# Changing a minibinder against a Geodermatophilaceae TIR domain-containing protein

The starting design was a helical minibinder of 87 residues that rested its first and third helices on a TIR domain-containing protein from Geodermatophilaceae. All structures and binding outcomes here were computed, not measured.

Target sequence: MSPPRVRWWERPESPTAFISHASADATQAAEIVRVLEAARLRCWLAPRDIPVGSEWATAIVDGIRRSRLLVVVFSVRSCASPEVYREVELASRERKPMLTVRIDRTAELTGPLAFFLSSIQWFEATARPLRPQLGRLPSTVAGLLDVPVTPPPPPTAAPVSGAQPEESIRSVSLDDLTRSGPIFRPWAH

Starting binder: MFSEDDIEQIKKKASMYIAIKSKGSPELAIDILDQYFDLVDRLREEGDDEAADEAMDAFFDILERYENGEIDEATLIRALEKYIASQ

Predicted complex (target, then binder):
Amino acid sequence: MSPPRVRWWERPESPTAFISHASADATQAAEIVRVLEAARLRCWLAPRDIPVGSEWATAIVDGIRRSRLLVVVFSVRSCASPEVYREVELASRERKPMLTVRIDRTAELTGPLAFFLSSIQWFEATARPLRPQLGRLPSTVAGLLDVPVTPPPPPTAAPVSGAQPEESIRSVSLDDLTRSGPIFRPWAH
Amino acid sequence: MFSEDDIEQIKKKASMYIAIKSKGSPELAIDILDQYFDLVDRLREEGDDEAADEAMDAFFDILERYENGEIDEATLIRALEKYIASQ
């Protein structure tokens, strides 16, 4: 039985970027998605965007085909991931633009992914913490697609005028919550 | 009523979603999420399917409010803690 349809359970209608990542890199993938979606570049990623109870492989294929590009979270773990390999292979077959975000200084492009990724653009993000390095990632993605990046609102006279979302959010009306980590068994797709 | 596999998938989806929305370190939120789903699993193991379903309904309502920006991460954590404590 499917859960109620809340927006965060539904796959994006028109994703810009499919995020291919190993399950062990879920934290880094989440930070990359956060940065891209803050710039209004919609992402598709497992497990968030797979409908509950759906065939996983079918959902992945649909996600890649509906996305305008593939972003590979590149690490030692993704180099060994059959799921990442299959996603990259499909995106290559569909002639999708691809961008590699390198999150691991020691990961080298020597395995099966080299066949697909050796001639594509790389974004280097190997220091820690990860998030400060991602500032130019939205413009890099938009540049590959020739689309505008939505700039953050300028800092005008304190965005704290009474209607700001964060202040209304702090006065919680009723009952509240949150979540955890990774992820999905790789063979399930 | 959700199957055991569906509940595990829902937990993983919610975990990723919260990690993406978190403005800081989501570790506390993730820990409380784990405790919440341990509660759901315990209710099912005890045969109290109605209470397990009520816990899942409350979970979805609270997550929707977090998605809509009605509550922040700290409030999300408190809501989960309060629900767990009330059981």
């Amino acid at each position: 039985m499917s859960p109620p349809r809340v927006r965060w359970w539904e796959r994006p209608e028109s994703p810009t970027a499919f995020i291919s990542h190993a399950s062990a890199d879920a934290t880094q993938a989440a930070e990359i998605v956060r940065v891209l979606e803050a710039a209004r570049l919609r992402c598709w990623l497992a497990p968030r965007d797979i409908p509950v109870g759906s065939e996983w492989a079918t959902a992945i294929v649909d996600g890649i085909r509906r996305s305008r590009l593939l972003v590979v979270v590149f690490s030692v773990r993704s180099c060994a991931s059959p799921e990442v390999y299959r996603e990259v292979e499909l995106a290559s077959r569909e002639r999708k633009p691809m961008l590699t975000v390198r999150i691991d200084r020691t990961a080298e492009l020597t395995g099966p992914l080299a066949f697909f990724l050796s001639s594509i653009q790389w974004f280097e993000a190997t220091a820690r913490p990860l998030r400060p390095q991602l500032g130019r990632l939205p413009s890099t993605v938009a540049g590959l697609l020739d689309v505008p990046v939505t700039p953050p609102p300028p800092p005008t006279a304190a965005p704290v005028s009474g209607a700001q979302p964060e202040e209304s959010i702090r006065s919680v009306s009723l009952d509240d919550l949150t979540r955890s980590g990774p992820i999905f068994r790789p063979w399930a797709h | 009523m959700f199957s055991e596999d569906d509940i595990e998938q829902i937990k993983k989806k919610a975990s990723m979603y919260i990690a993406i929305k978190s403005k800081g370190s989501p570790e506390l939120a993730i820990d409380i999420l784990d405790q919440y789903f341990d509660l759901v699993d315990r209710l099912r193991e005890e045969g109290d399917d109605e209470a397990a379903d009520e816990a899942m309904d409350a979970f979805f309502d609270i997550l929707e409010r977090y998605e809509n920006g009605e509550i922040d991460e700290a409030t999300l954590i408190r809501a989960l803690e309060k629900y767990i404590a009330s059981q």

On binder helix 1, Lys13 hydrogen-bonded to the backbone of target Trp9, Arg48 and Ile50, while Met16 and Ile20 covered a patch around target Ala30 and Leu45. Binder Ala14, Tyr17, Leu63 and Glu67 gathered around target Trp8.

Each round changed the baseline, meaning the best design so far. Residues below belong to the binder unless assigned to the target.

## Round 1: K12Y+S22A+L63F+L76V

Lys12 lay against target Pro47, Ser22's backbone bonded to target Arg34, and Leu63 touched target Trp8; Leu76 had no lasting contact. The combination was computed to be highly unfavorable. No reliable binding arrangement emerged, and no single change could be blamed.

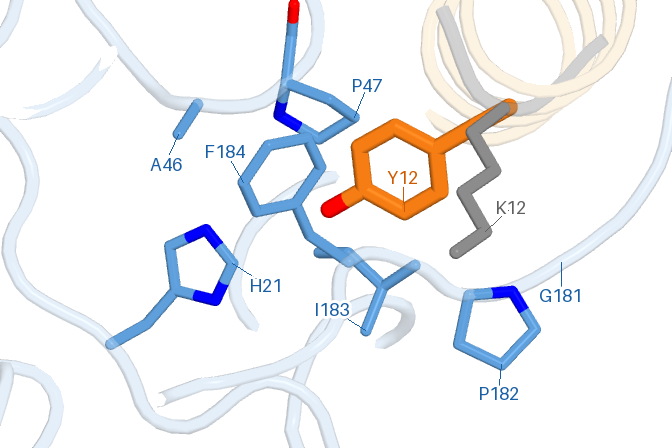
K12Y near target His21, Ala46 and Pro47, with the old side chain gray, the new one orange and target residues blue. Throughout, dashed lines are the polar contacts of just the one model drawn; the text goes by what most predictions agree on, which may be fewer bonds.

## Round 2: F59E

Phe59 only grazed target Trp8. With glutamate there, the modelled interface deteriorated sharply and the binder's placement became uncertain. So slight a contact hardly explains this; the charge may have disturbed the binder's own hydrophobic packing.

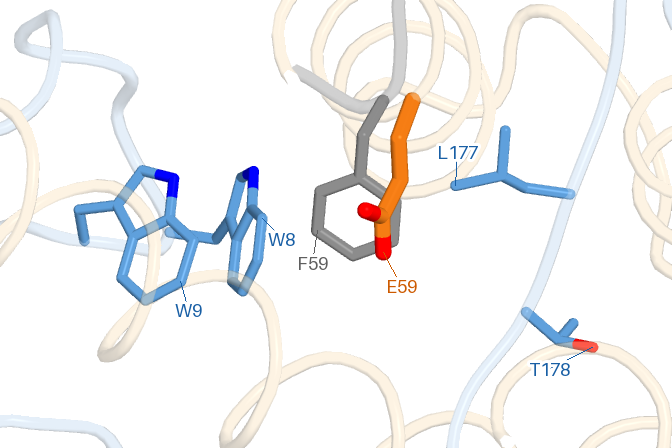
F59E beside target Trp8 and Trp9.

## Round 3: D6L+M16F+I30L+T75E

Asp6 touched target Val52, and Met16 spanned target Ala26, Ala30, Leu45, Pro47 and Arg48. Ile30 had no regular target partner, while Thr75 brushed target Leu177. The set was predicted to be strongly deleterious, yielding no dependable complex. A rigid ring might fit poorly where methionine could bend, though that change was not isolated.

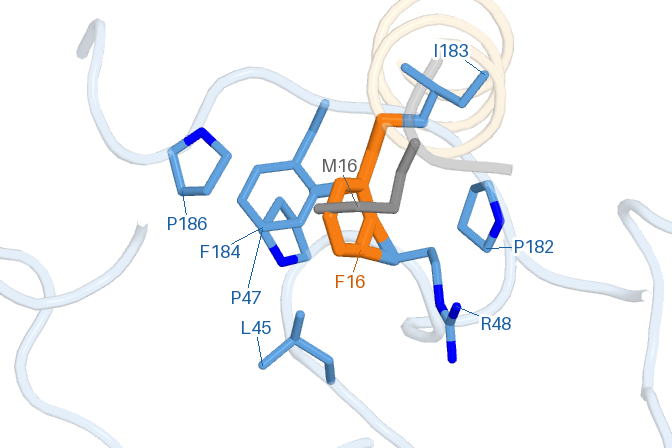
M16F with target Leu45, Pro47 and Arg48.

## Round 4: I20V+S22D+E67Q+T75E

Ile20 contacted target Ala30, Val33, Arg34, Leu45 and Arg48. Ser22 bonded to target Arg34, Glu67 leaned on target Arg7 and Trp8, and Thr75 skimmed target Leu177. The modelled interface improved, and this became the baseline.

The binder shifted. The smaller Val20 touched target Ala30 and Val33, and the backbones of Ala19, Val20 and Asp22 all bonded to target Arg34. Gln67 kept its predecessor's packing, while Glu75 made no lasting contact. Better seating against that arginine may have contributed, but the credit belongs to the whole set.

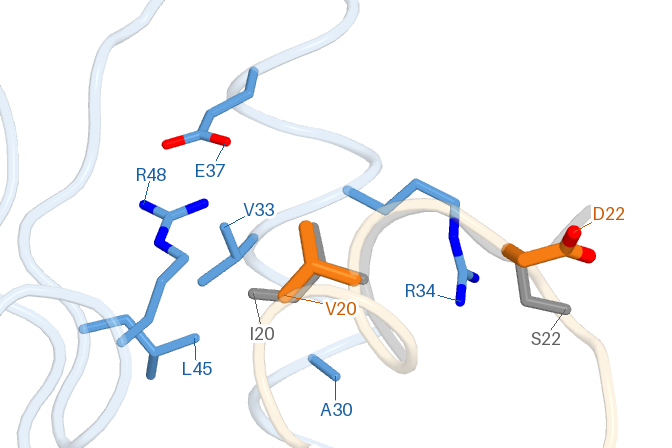
I20V+S22D near target Ala30, Val33 and Arg34.

## Round 5: D22E

Asp22 held target Arg34 through its backbone. Lengthening the side chain was expected to hurt badly. That bond survived, but the binder moved and Gln9 lost its bond to target Ile50, suggesting an effect on how the whole helix sat.

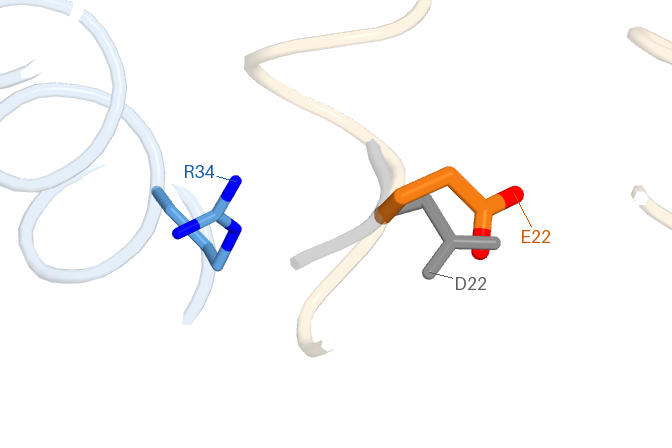
D22E beside target Arg34.

## Round 6: F2N+Q67I

Phe2 had no persistent target contact, whereas Gln67 rested on target Arg7 and Trp8. The variant was far less likely to bind, by the model, and had no clear placement. Branched, nonpolar isoleucine may suit this loop poorly, although F2N could also have contributed.

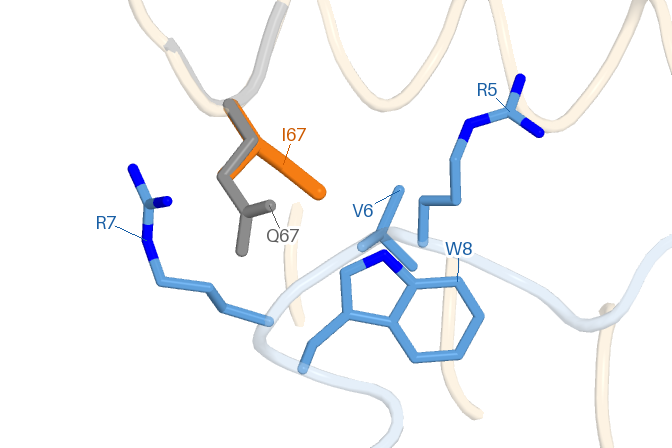
Q67I near target Arg7 and Trp8.

## Round 7: Q9N

Gln9 bonded to the backbone of target Ile50, Pro51 and Gly53 and touched target Val52. Shortening it was computed to be very unfavorable. No convincing complex formed, probably because asparagine offered the same amide with too little reach.

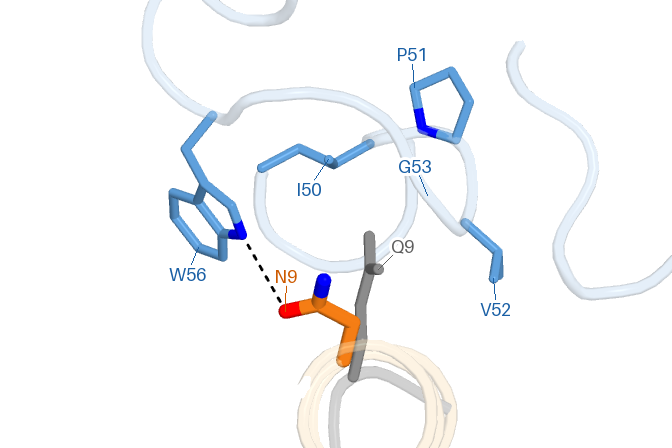
Q9N alongside target Ile50 through Gly53.

## Round 8: Y17Q

Tyr17 lay against target Trp8 and Arg48. Glutamine was predicted to be severely deleterious, leaving the docking unresolved. An aromatic ring presumably gave tryptophan and arginine a broad packing surface that an amide could not match.

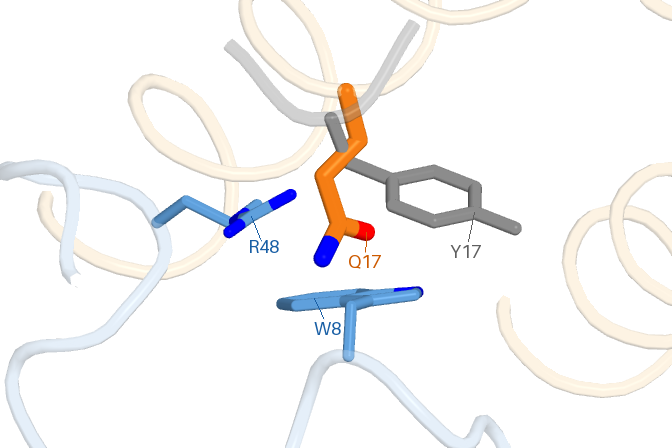
Y17Q with target Trp8 and Arg48.

## Round 9: E64K

Glu64 made only glancing contact with target Arg5. Reversing its charge was expected to hurt greatly, and no trustworthy arrangement resulted. The lysine may have been repelled by target Arg5 and Arg7.

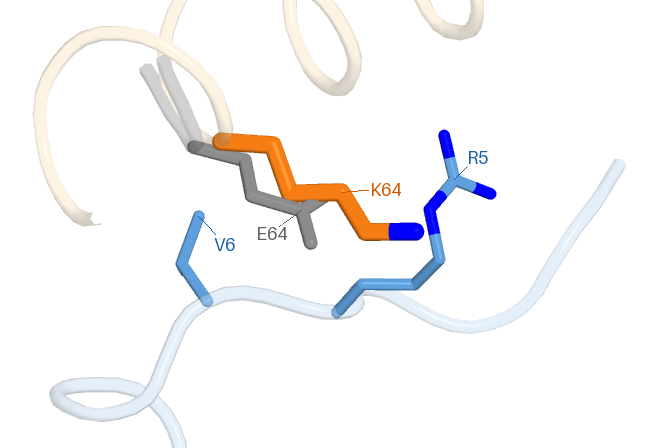
E64K near target Arg5 and Val6.

## Round 10: K13E

In this baseline, Lys13 bonded to the backbone of target Arg48 and Ile50. The modelled interface deteriorated drastically with glutamate, losing any definite geometry. Lysine can donate hydrogen bonds to backbone carbonyls and a carboxylate cannot, which likely accounts for the loss.

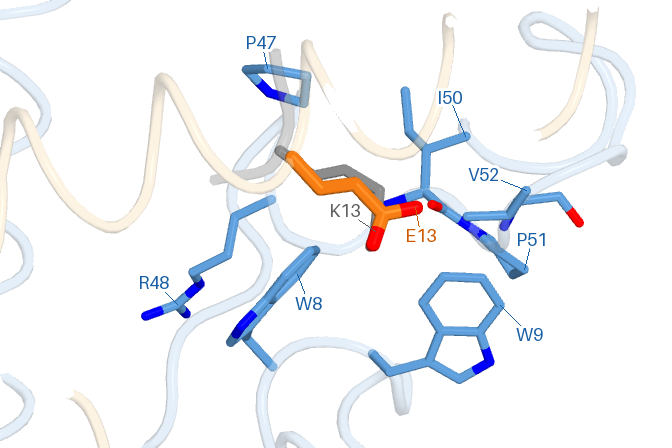
K13E among target Trp9, Arg48, Ile50 and Val52.

## Round 11: D61F+Q67M

Asp61 formed a salt bridge with target Arg5, and Gln67 contacted target Arg7 and Trp8. By the model, binding became much less likely. The binder could not be placed reliably, perhaps because this arginine-rich stretch needed polar partners; the two changes were not tested separately.

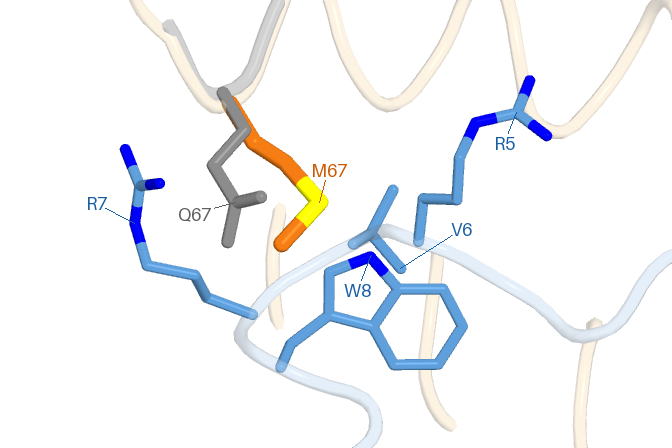
Q67M alongside target Arg5 through Trp8.

## Round 12: D22A

Asp22 still made its backbone bond to target Arg34. Alanine was predicted to be beneficial and was carried into the baseline. The bond persisted, as it needs no side chain, while the binder shifted and Ala19 lost its own bond to that arginine. These contacts do not explain the gain.

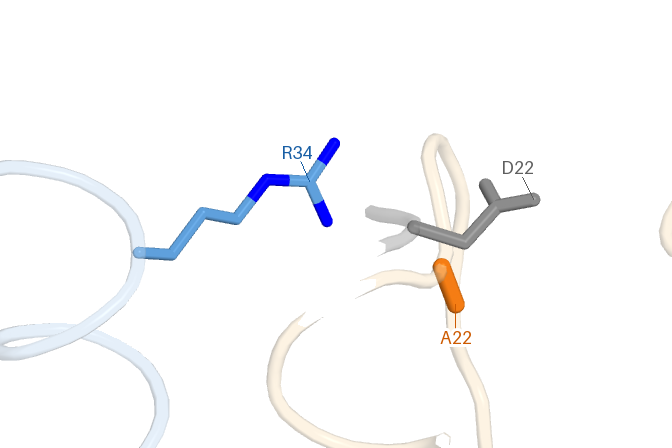
D22A beside target Arg34.

## Round 13: M16R

Met16 nestled against target Ala26, Leu45, Pro47 and Arg48. Arginine was computed to be strongly unfavorable, with no well-defined complex. It probably put a positive charge into a largely nonpolar patch beside another arginine.

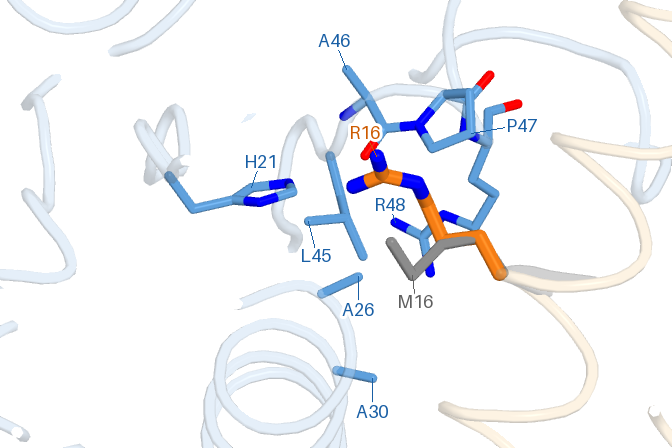
M16R among target Ala26, Leu45, Pro47 and Arg48.

## Round 14: E8K+S15A+D34E+L63F

Of these residues, only Leu63 consistently touched the target, at its Trp8. Together the changes were expected to hurt. Phe63 kept that contact and the other three still made none, but the binder shifted: Ile10 met target Trp9, and Lys13 lost its bond to it. The bulkier ring may have caused the movement, though it was not tested alone.

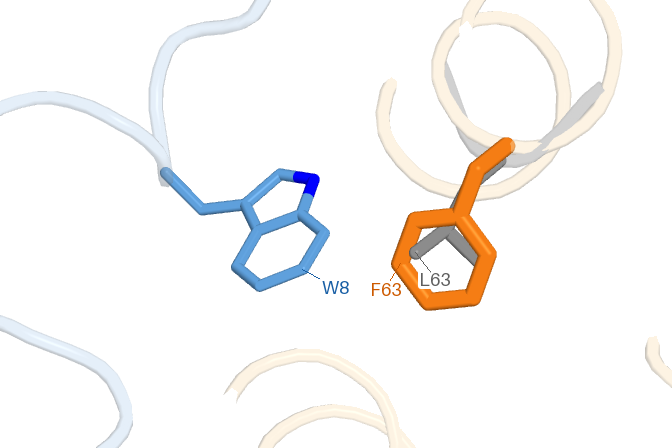
L63F beside target Trp8.

## Round 15: E8A+V20E

Glu8 lacked a regular target partner, while Val20 sat on target Ala30, Val33 and Arg34. The pair was predicted to be highly deleterious, and the binder's position became uncertain. Charge against a nonpolar helix face seemed the likelier cause, without excluding E8A.

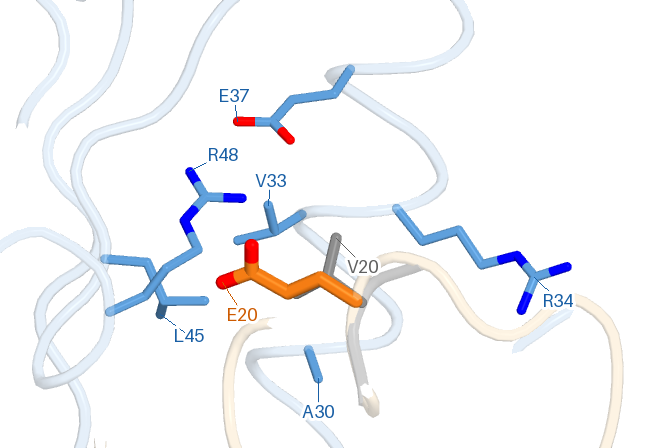
V20E near target Ala30, Val33 and Arg34.

## Round 16: A14L

Ala14's methyl group touched target Trp8. With leucine, the modelled interface deteriorated greatly. Leu14 made no lasting contact, and the shifted binder lost the bonds from Lys13 to target Trp9 and from Ala22 to target Arg34. There was apparently too little room for the larger side chain.

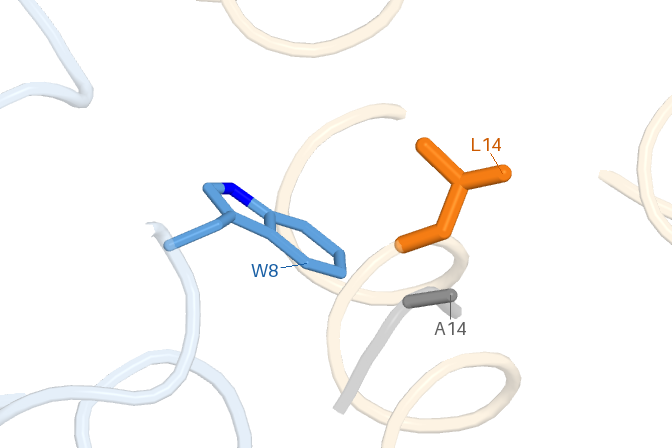
A14L with target Trp8.

## Round 17: K13A+E64S

Lys13 bonded to the backbone of target Trp9, Arg48 and Ile50, and Glu64 formed a salt bridge with target Arg7. Trimming both made binding far less likely, by the model. No credible complex remained, plausibly because neither short replacement could supply those interactions.

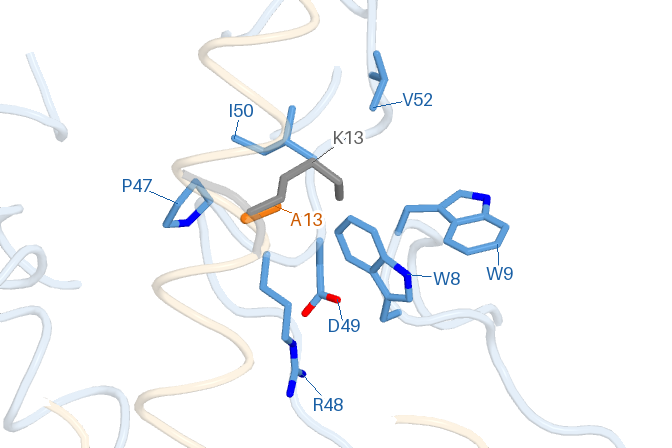
K13A among target Trp9, Arg48 and Ile50.

## Round 18: E64D+N68D

Glu64 paired with target Arg7, while Asn68 hydrogen-bonded to target Arg5. The changes were computed to be favorable and joined the baseline. After a shift, both aspartates formed salt bridges with target Arg7, Asp64 bonded to target Trp8, and Gln67 gained a bond to target Arg7. This polar network likely explains the gain, though neither change was isolated.

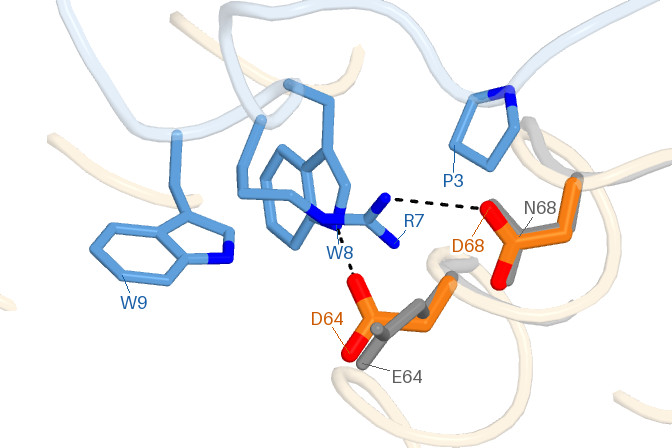
E64D+N68D near target Arg7 and Trp8.

## The design carrying I20V+S22A+E64D+E67Q+N68D+T75E

Round 18 gave the best design overall, with a confidently modelled interface and predicted binding far better than at the start.

Final binder: MFSEDDIEQIKKKASMYIAVKAKGSPELAIDILDQYFDLVDRLREEGDDEAADEAMDAFFDILDRYQDGEIDEAELIRALEKYIASQ

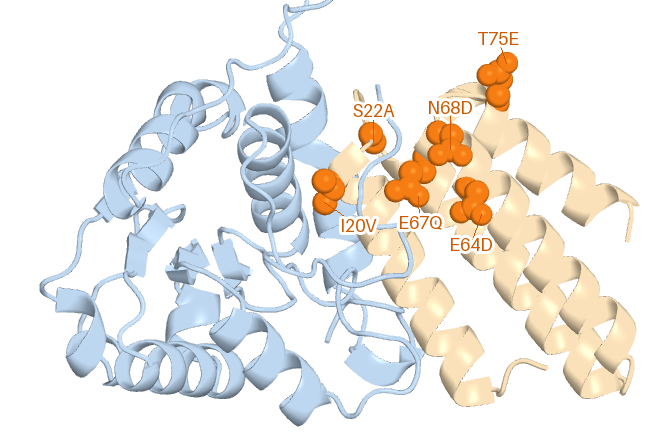
The final complex, with the target pale blue, the binder pale orange and side chains that differ from the start as orange spheres.

## What this target wants from a binder

On helix 1, the predictions favor long hydrogen-bond donors, Gln9 and Lys13, reaching the target backbone around its Ile50. They favor nonpolar Met16 and Val20 against the target's Leu45 and Val33 region, and small Ala14 with aromatic Tyr17 beside target Trp8. At loop position 22 the backbone makes the contact, and alanine fared better than either acid.

On helix 3, they favor hydrophobic Phe59, Phe60 and Leu63 around target Trp8, with Asp64, Gln67 and Asp68 as acidic or polar partners for target Arg7. Phe60 was never varied, and several other preferences rest on combined changes.

The predictions argue against shortening the donors, enlarging position 14, putting charge into the hydrophobic contacts, or reversing the charge at positions 13 and 64.